# Nanobody swaps against a RelE/ParE family toxin

The target is a type II toxin-antitoxin system RelE/ParE family toxin from Pseudomonadota.

Target sequence: MRIVRTTLFERSLRKLGASAADLEKLEADIAANPDAGDVIQGLRGARKARFSMAGRGKSGGGRAIYVLVVKKDVAYLLLAYSKKDQADLSPAQRKLLVEIVKELTDG

Starting nanobody, numbered sequentially along the chain: QVQLVESGGGLVQAGGSLRLSCAASGSDLVFLRQGWYRQAPGKQRELVAAIYIAGRIKYADSVKGRFTLSRDNAKNTVYLQMNSLKPEDTAVYYCNVKYFSEYWGQGTQVTVSS

All structures and binding changes here are computational predictions, not experimental observations.

## Candidate 1

How does Leu32Phe/Tyr52Phe/Ala54Tyr compare with the starting nanobody?

Result: It underperforms in silico, so the start remains the parent. In the parent, CDR1's Leu32 rests against target Leu96 and Glu99, while in CDR2, Tyr52 meets Glu103 and Ala54 grazes Val4, Thr6, Glu103 and Leu104. Added bulk may crowd the site, but no reliable complex emerges to show this.

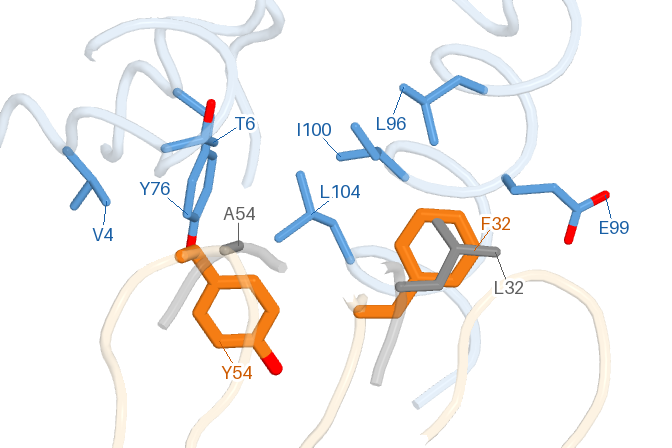
Leu32Phe and Ala54Tyr with target Val4, Thr6, Leu96 and Glu99, showing old side chains in gray, new ones in orange and target residues in blue. Each close-up shows one of several predicted models, with close polar atoms joined by dashes; the description keeps to bonds found in a majority of the models.

## Candidate 2

What does Tyr52Leu/Phe100Ile do?

Result: The pair is predicted to diminish binding and is dropped. It removes two rings, Tyr52 against target Glu103 and CDR3's Phe100 against Lys95 and Leu96. Smaller side chains may cover this helix less well, though their placement is uncertain.

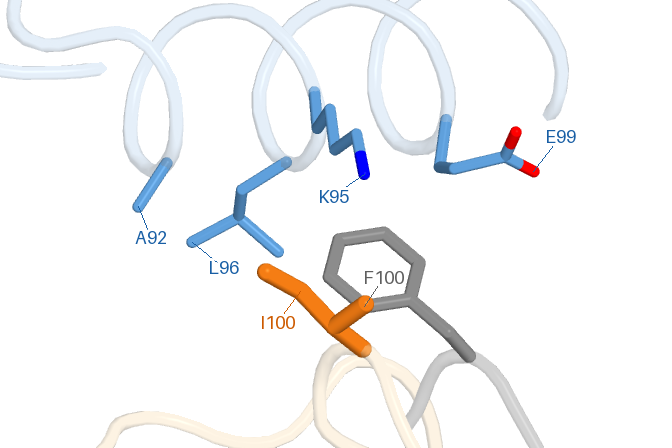
Phe100Ile with target Lys95, Leu96 and Glu99.

## Candidate 3

How does Leu32Phe fare alone?

Result: Predicted affinity is essentially unchanged, and the parent stays. The ring keeps target Leu96 and Glu99 and adds Ile100, while nanobody Asn73 gains a hydrogen bond to Glu10. Phenylalanine apparently fits here, but the extra contacts bring no clear benefit.

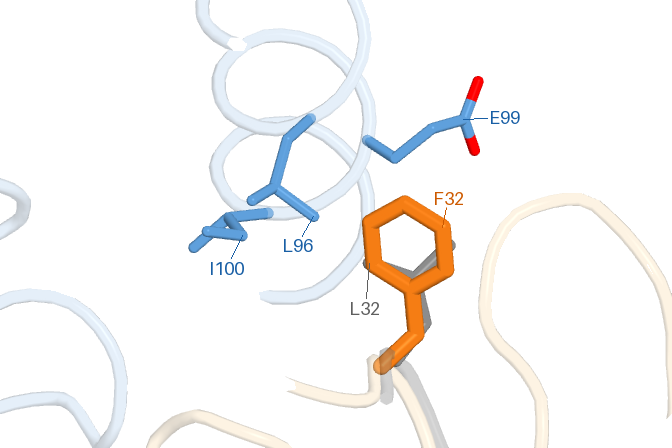
Leu32Phe with target Leu96, Glu99 and Ile100.

## Candidate 4

What follows from Leu29Thr/Ala54Asp?

Result: This candidate outperforms the parent in silico and replaces it. Asp54 settles against target Tyr76 and Leu104, where alanine made only glancing contacts. In CDR1, Thr29 only brushes Arg11, losing the hydrogen bond made by Leu29's backbone, and nanobody Leu32 leaves Leu96. Fuller packing at 54 may outweigh these losses, but neither swap is tested alone.

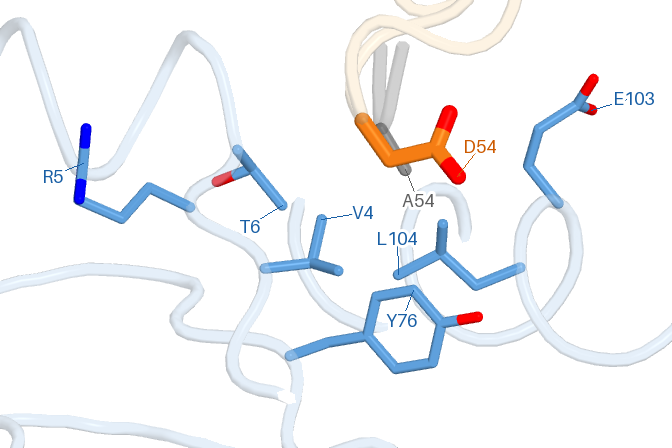
Ala54Asp with target Val4, Thr6, Tyr76 and Leu104.

## Candidate 5

How does Asp28Ala/Val30Ile/Tyr52Arg affect binding?

Result: The trio is expected to enhance affinity and becomes the parent. In CDR1, Ala28 gives up a backbone hydrogen bond to target Arg11, while Ile30 keeps valine's contacts with Thr7, Leu8 and Arg11. Arg52 trades tyrosine's packing on Glu103 for a hydrogen bond to that residue's backbone, despite lying near the positive Lys72.

Elsewhere in the nanobody, Thr29 now hydrogen-bonds to Arg11, Leu32 reaches Glu103, Arg33 forms a salt bridge with Glu103, and Tyr99 slips off Leu96. The network around Glu103 plausibly helps, though no single swap can be credited.

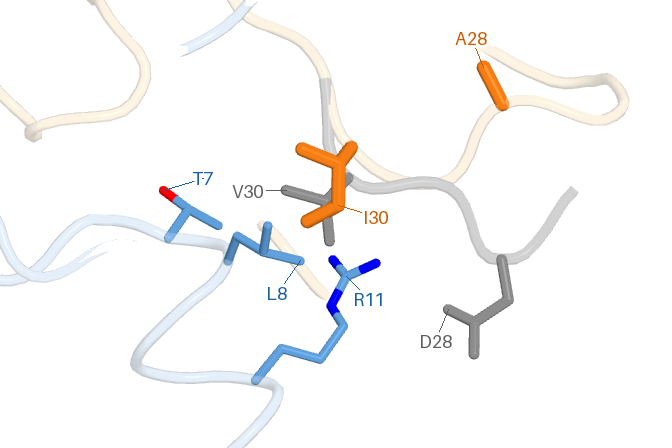
Val30Ile and Asp28Ala with target Thr7, Leu8 and Arg11.

## Candidate 6

What happens with Leu32Asn/Phe100Ile?

Result: Predicted binding diminishes sharply, and the parent stands. Leu32 had covered target Glu99, Ile100 and Glu103, and Phe100 had covered Lys95, Leu96 and Glu99. No dependable structure results, but a polar amide and a smaller side chain probably weaken the nonpolar packing along this helix.

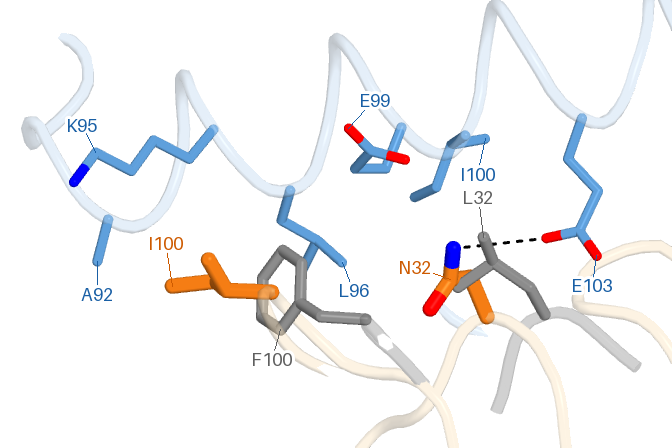
Leu32Asn and Phe100Ile with target Lys95, Leu96, Glu99, Ile100 and Glu103.

## Candidate 7

Where does Arg33Gly/Arg52His leave the design?

Result: It underperforms badly in silico and is set aside. Both arginines had held target Glu103, one by its charge and one by its backbone. Glycine cannot form a salt bridge, and histidine is shorter and mostly neutral, which may explain why no convincing complex appears.

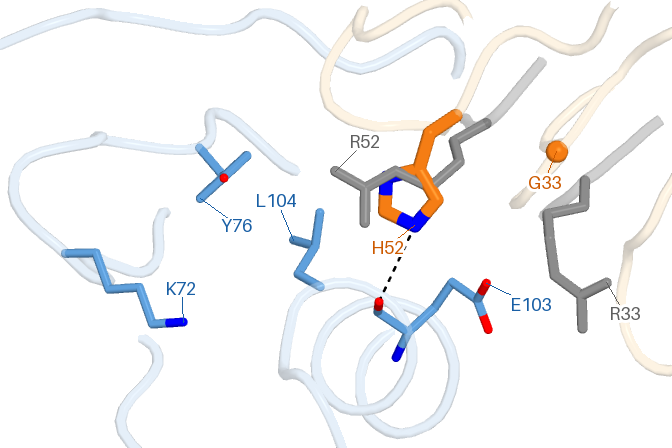
Arg52His and Arg33Gly with target Lys72, Glu103 and Leu104.

## Candidate 8

What is the effect of Phe100Leu?

Result: The swap is expected to reduce affinity and is not kept. Leucine retains target Lys95 and Leu96 but loses Glu99. Nanobody Asp54 gains Val4 and Arg52 no longer sits close to Lys72, yet these shifts do not compensate. Phenylalanine's broad, nonpolar ring seems to suit this stretch of helix better.

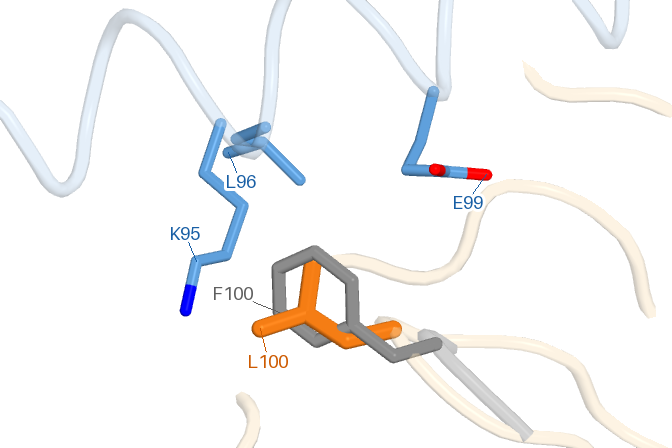
Phe100Leu with target Lys95, Leu96 and Glu99.

## Candidate 9

How does Ile30Ala/Arg33Ser compare with the parent?

Result: A large loss of binding is predicted, so the parent remains. Ala30 keeps target Leu8 but loses Thr7 and Arg11, and Ser33 cannot maintain the Glu103 salt bridge. Nanobody Thr29 also loses a hydrogen bond to Arg11, and Ile53 leaves Thr6. New bonds from nanobody Asn73 and Asn76 to Arg11, and Tyr99's return to Leu96, apparently cannot offset losses on both target helices.

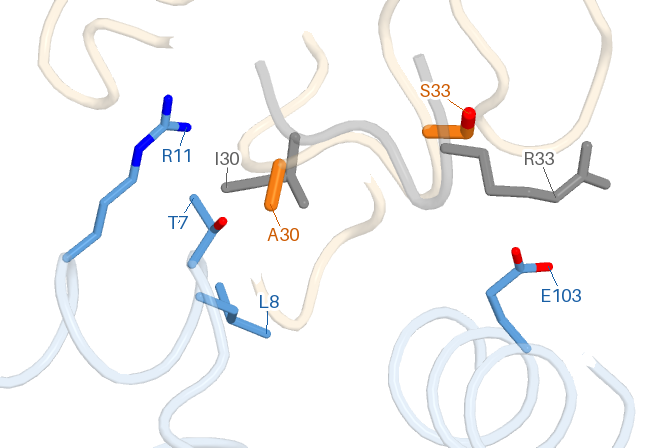
Ile30Ala and Arg33Ser with target Thr7, Leu8, Arg11 and Glu103.

## Candidate 10

What comes of Ile30Tyr/Asp54Leu/Lys98Asn?

Result: Expected affinity falls steeply, and the swaps are discarded. Tyrosine may be too large for Ile30's place against target Thr7, Leu8 and Arg11. The candidate also removes Asp54's charge beside Tyr76 and Leu104, and CDR3's Lys98, which skims Glu103. Without a trustworthy structure, the cause stays open.

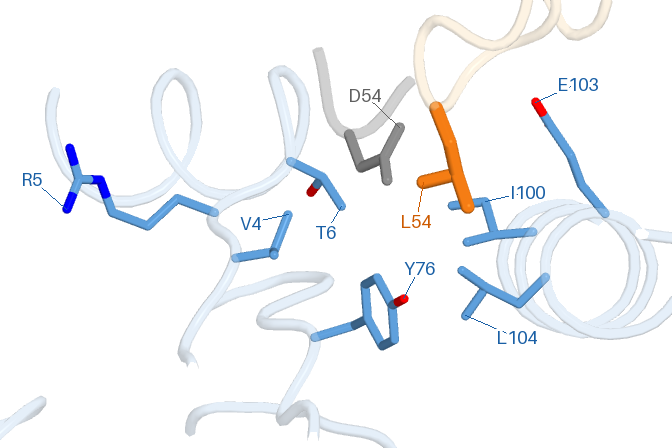
Asp54Leu with target Val4, Thr6, Tyr76 and Leu104.

## Candidate 11

What does Arg56Asn do?

Result: It is predicted to boost binding and is carried forward as the parent. In CDR2, Arg56 had sat close to target Lys72, pairing two positive charges. Neutral Asn56 makes no lasting target contact, so the gain probably comes from relieving repulsion.

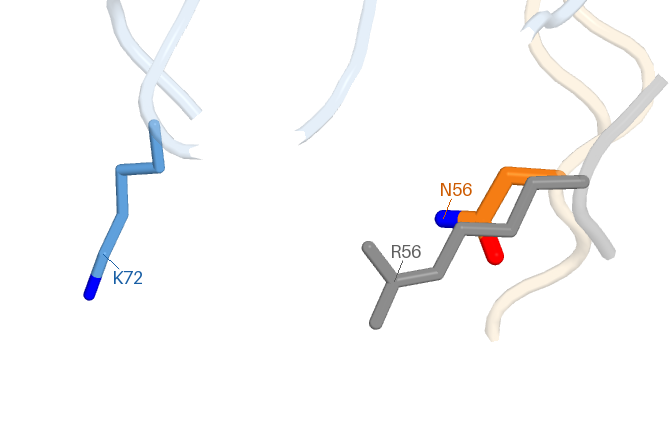
Arg56Asn with target Lys72.

## Candidate 12

How does Ile30Lys/Leu32Phe fare?

Result: The pair greatly underperforms in silico and is dropped, with no reliable binding position. Lysine brings a positive charge to a site bordered by target Leu8 and the positive Arg11. It is the likelier cause, since Phe32 was tolerated alone in candidate 3, although on a different parent.

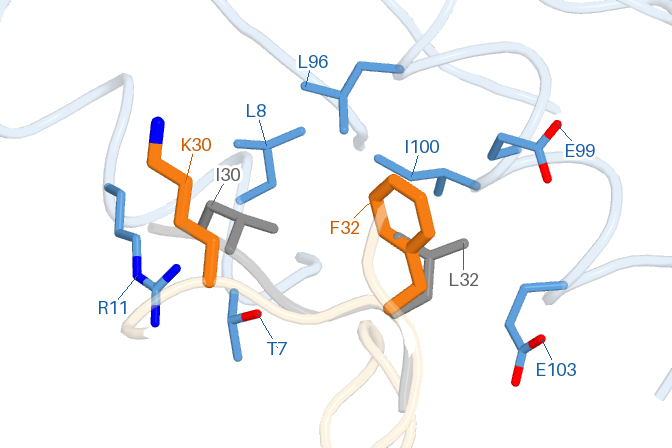
Leu32Phe and Ile30Lys with target Leu8, Arg11, Glu99 and Ile100.

## Candidate 13

What follows from Leu32Arg/Arg52Met/Phe100Glu?

Result: These swaps are expected to reduce affinity severely, leaving the parent in place. Charges replace nonpolar side chains beside target Ile100 and Leu96, and Glu100 could repel target Glu99. Methionine also lacks the groups with which Arg52 bonds to Glu103's backbone. Any of these could matter, as the complex is too uncertain to interpret.

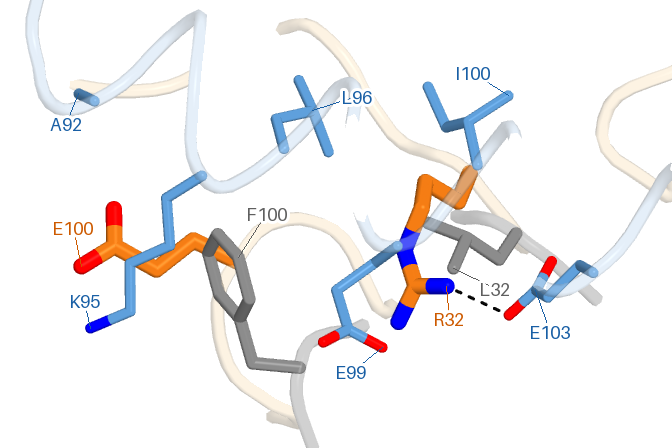
Leu32Arg and Phe100Glu with target Leu96, Glu99, Ile100 and Glu103.

## Candidate 14

What happens with Ile30Leu/Arg33Lys/Tyr99Glu?

Result: Predicted binding is greatly diminished, so nothing carries over. Leucine changes the branching that faces target Thr7, Leu8 and Arg11, and lysine offers Glu103 fewer hydrogen-bonding options than arginine. CDR3's Tyr99, only lightly touching Leu96, becomes an acid. No credible structure shows whether the two conservative swaps or the new charge matter more.

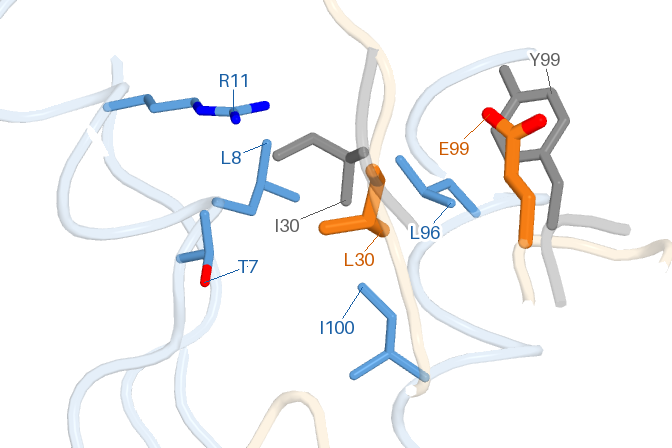
Ile30Leu and Tyr99Glu with target Thr7, Leu8, Arg11 and Leu96.

## Candidate 15

How does Thr29Asp/Leu32His/Phe100Met affect the design?

Result: It underperforms by a wide margin in silico and is not adopted. Aspartate might in principle pair with target Arg11, to which Thr29 hydrogen-bonds, but no dependable complex forms in the model. Polar His32 and flexible Met100 may pack less well along the helix from Lys95 to Glu103.

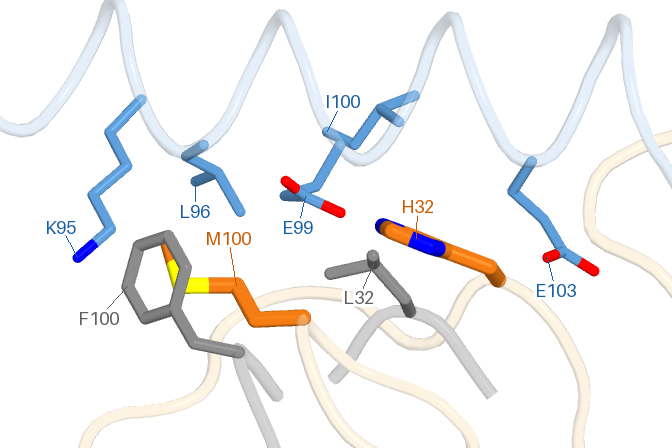
Leu32His and Phe100Met with target Lys95, Leu96, Glu99, Ile100 and Glu103.

## Candidate 16

What is the effect of Leu32Tyr/Phe100His?

Result: The pair is predicted to diminish binding substantially, and the parent holds. Both new residues keep their predecessors' packing partners and add hydrogen bonds to target Glu99, while nanobody Lys98 gains a salt bridge with Glu103. These contacts do not explain the loss. One possibility is that shielding polar groups from water costs more than the new bonds repay.

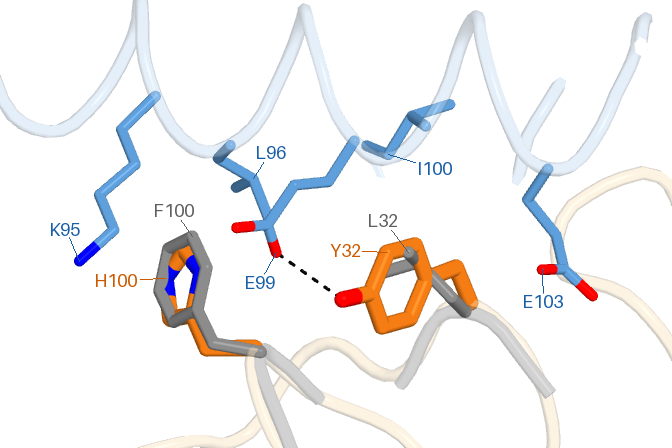
Leu32Tyr and Phe100His with target Lys95, Leu96, Glu99, Ile100 and Glu103.

## Candidate 17

What does Ile53Trp do?

Result: A major reduction in affinity is expected, and the swap is rejected. CDR2's Ile53 nestles among target Thr6, Thr7, Ile100 and Leu104, with its backbone hydrogen-bonded to Thr7. Tryptophan yields no reliable complex, probably because its double ring overfills this niche and displaces the backbone.

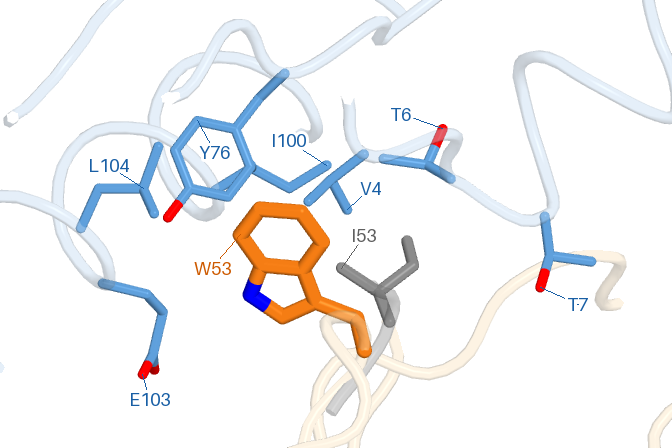
Ile53Trp with target Thr6, Thr7, Ile100 and Leu104.

## What this target wants from a binder

The best design is candidate 11, which combines Asp28Ala/Leu29Thr/Val30Ile/Tyr52Arg/Ala54Asp/Arg56Asn. It far outperforms the start in silico, and its interface is modelled with confidence.

Final sequence: QVQLVESGGGLVQAGGSLRLSCAASGSATIFLRQGWYRQAPGKQRELVAAIRIDGNIKYADSVKGRFTLSRDNAKNTVYLQMNSLKPEDTAVYYCNVKYFSEYWGQGTQVTVSS

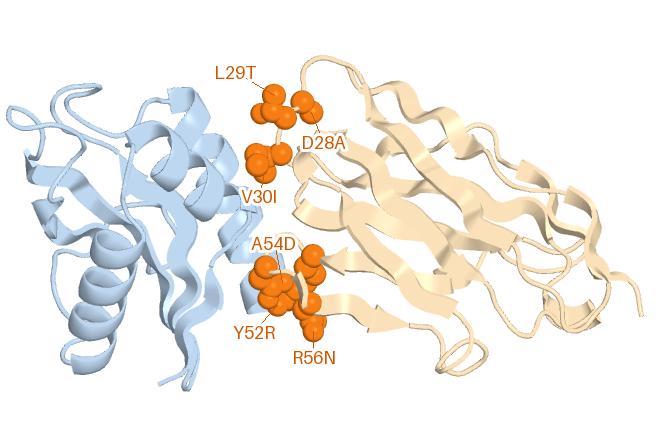
The whole final complex, with the target in pale blue, the nanobody in pale orange and side chains that differ from the start as orange spheres.

The predictions favor a binder that spans two target helices. At the N-terminal one, nanobody Ile30 supplies a branched, nonpolar side chain against Thr7, Leu8 and Arg11, while Thr29 hydrogen-bonds to Arg11 and framework Arg71 to Thr7. Compact Ile53 bridges the two helices, with Asp54 beside it against target Tyr76 and Leu104.

Along the C-terminal helix, the predictions favor nonpolar packing from nanobody Leu32 and the ring of Phe100. They also favor arginines at 33 and 52, engaging the side chain and backbone of target Glu103, and a neutral residue at 56.

They disfavor tryptophan at 53, leucine at 100 and arginine at 56 near target Lys72, each tested alone. Less certainly, because these swaps came in groups, they argue against polar or charged residues at 30, 32 and 100, reshaping Ile30, and replacing either arginine that holds Glu103.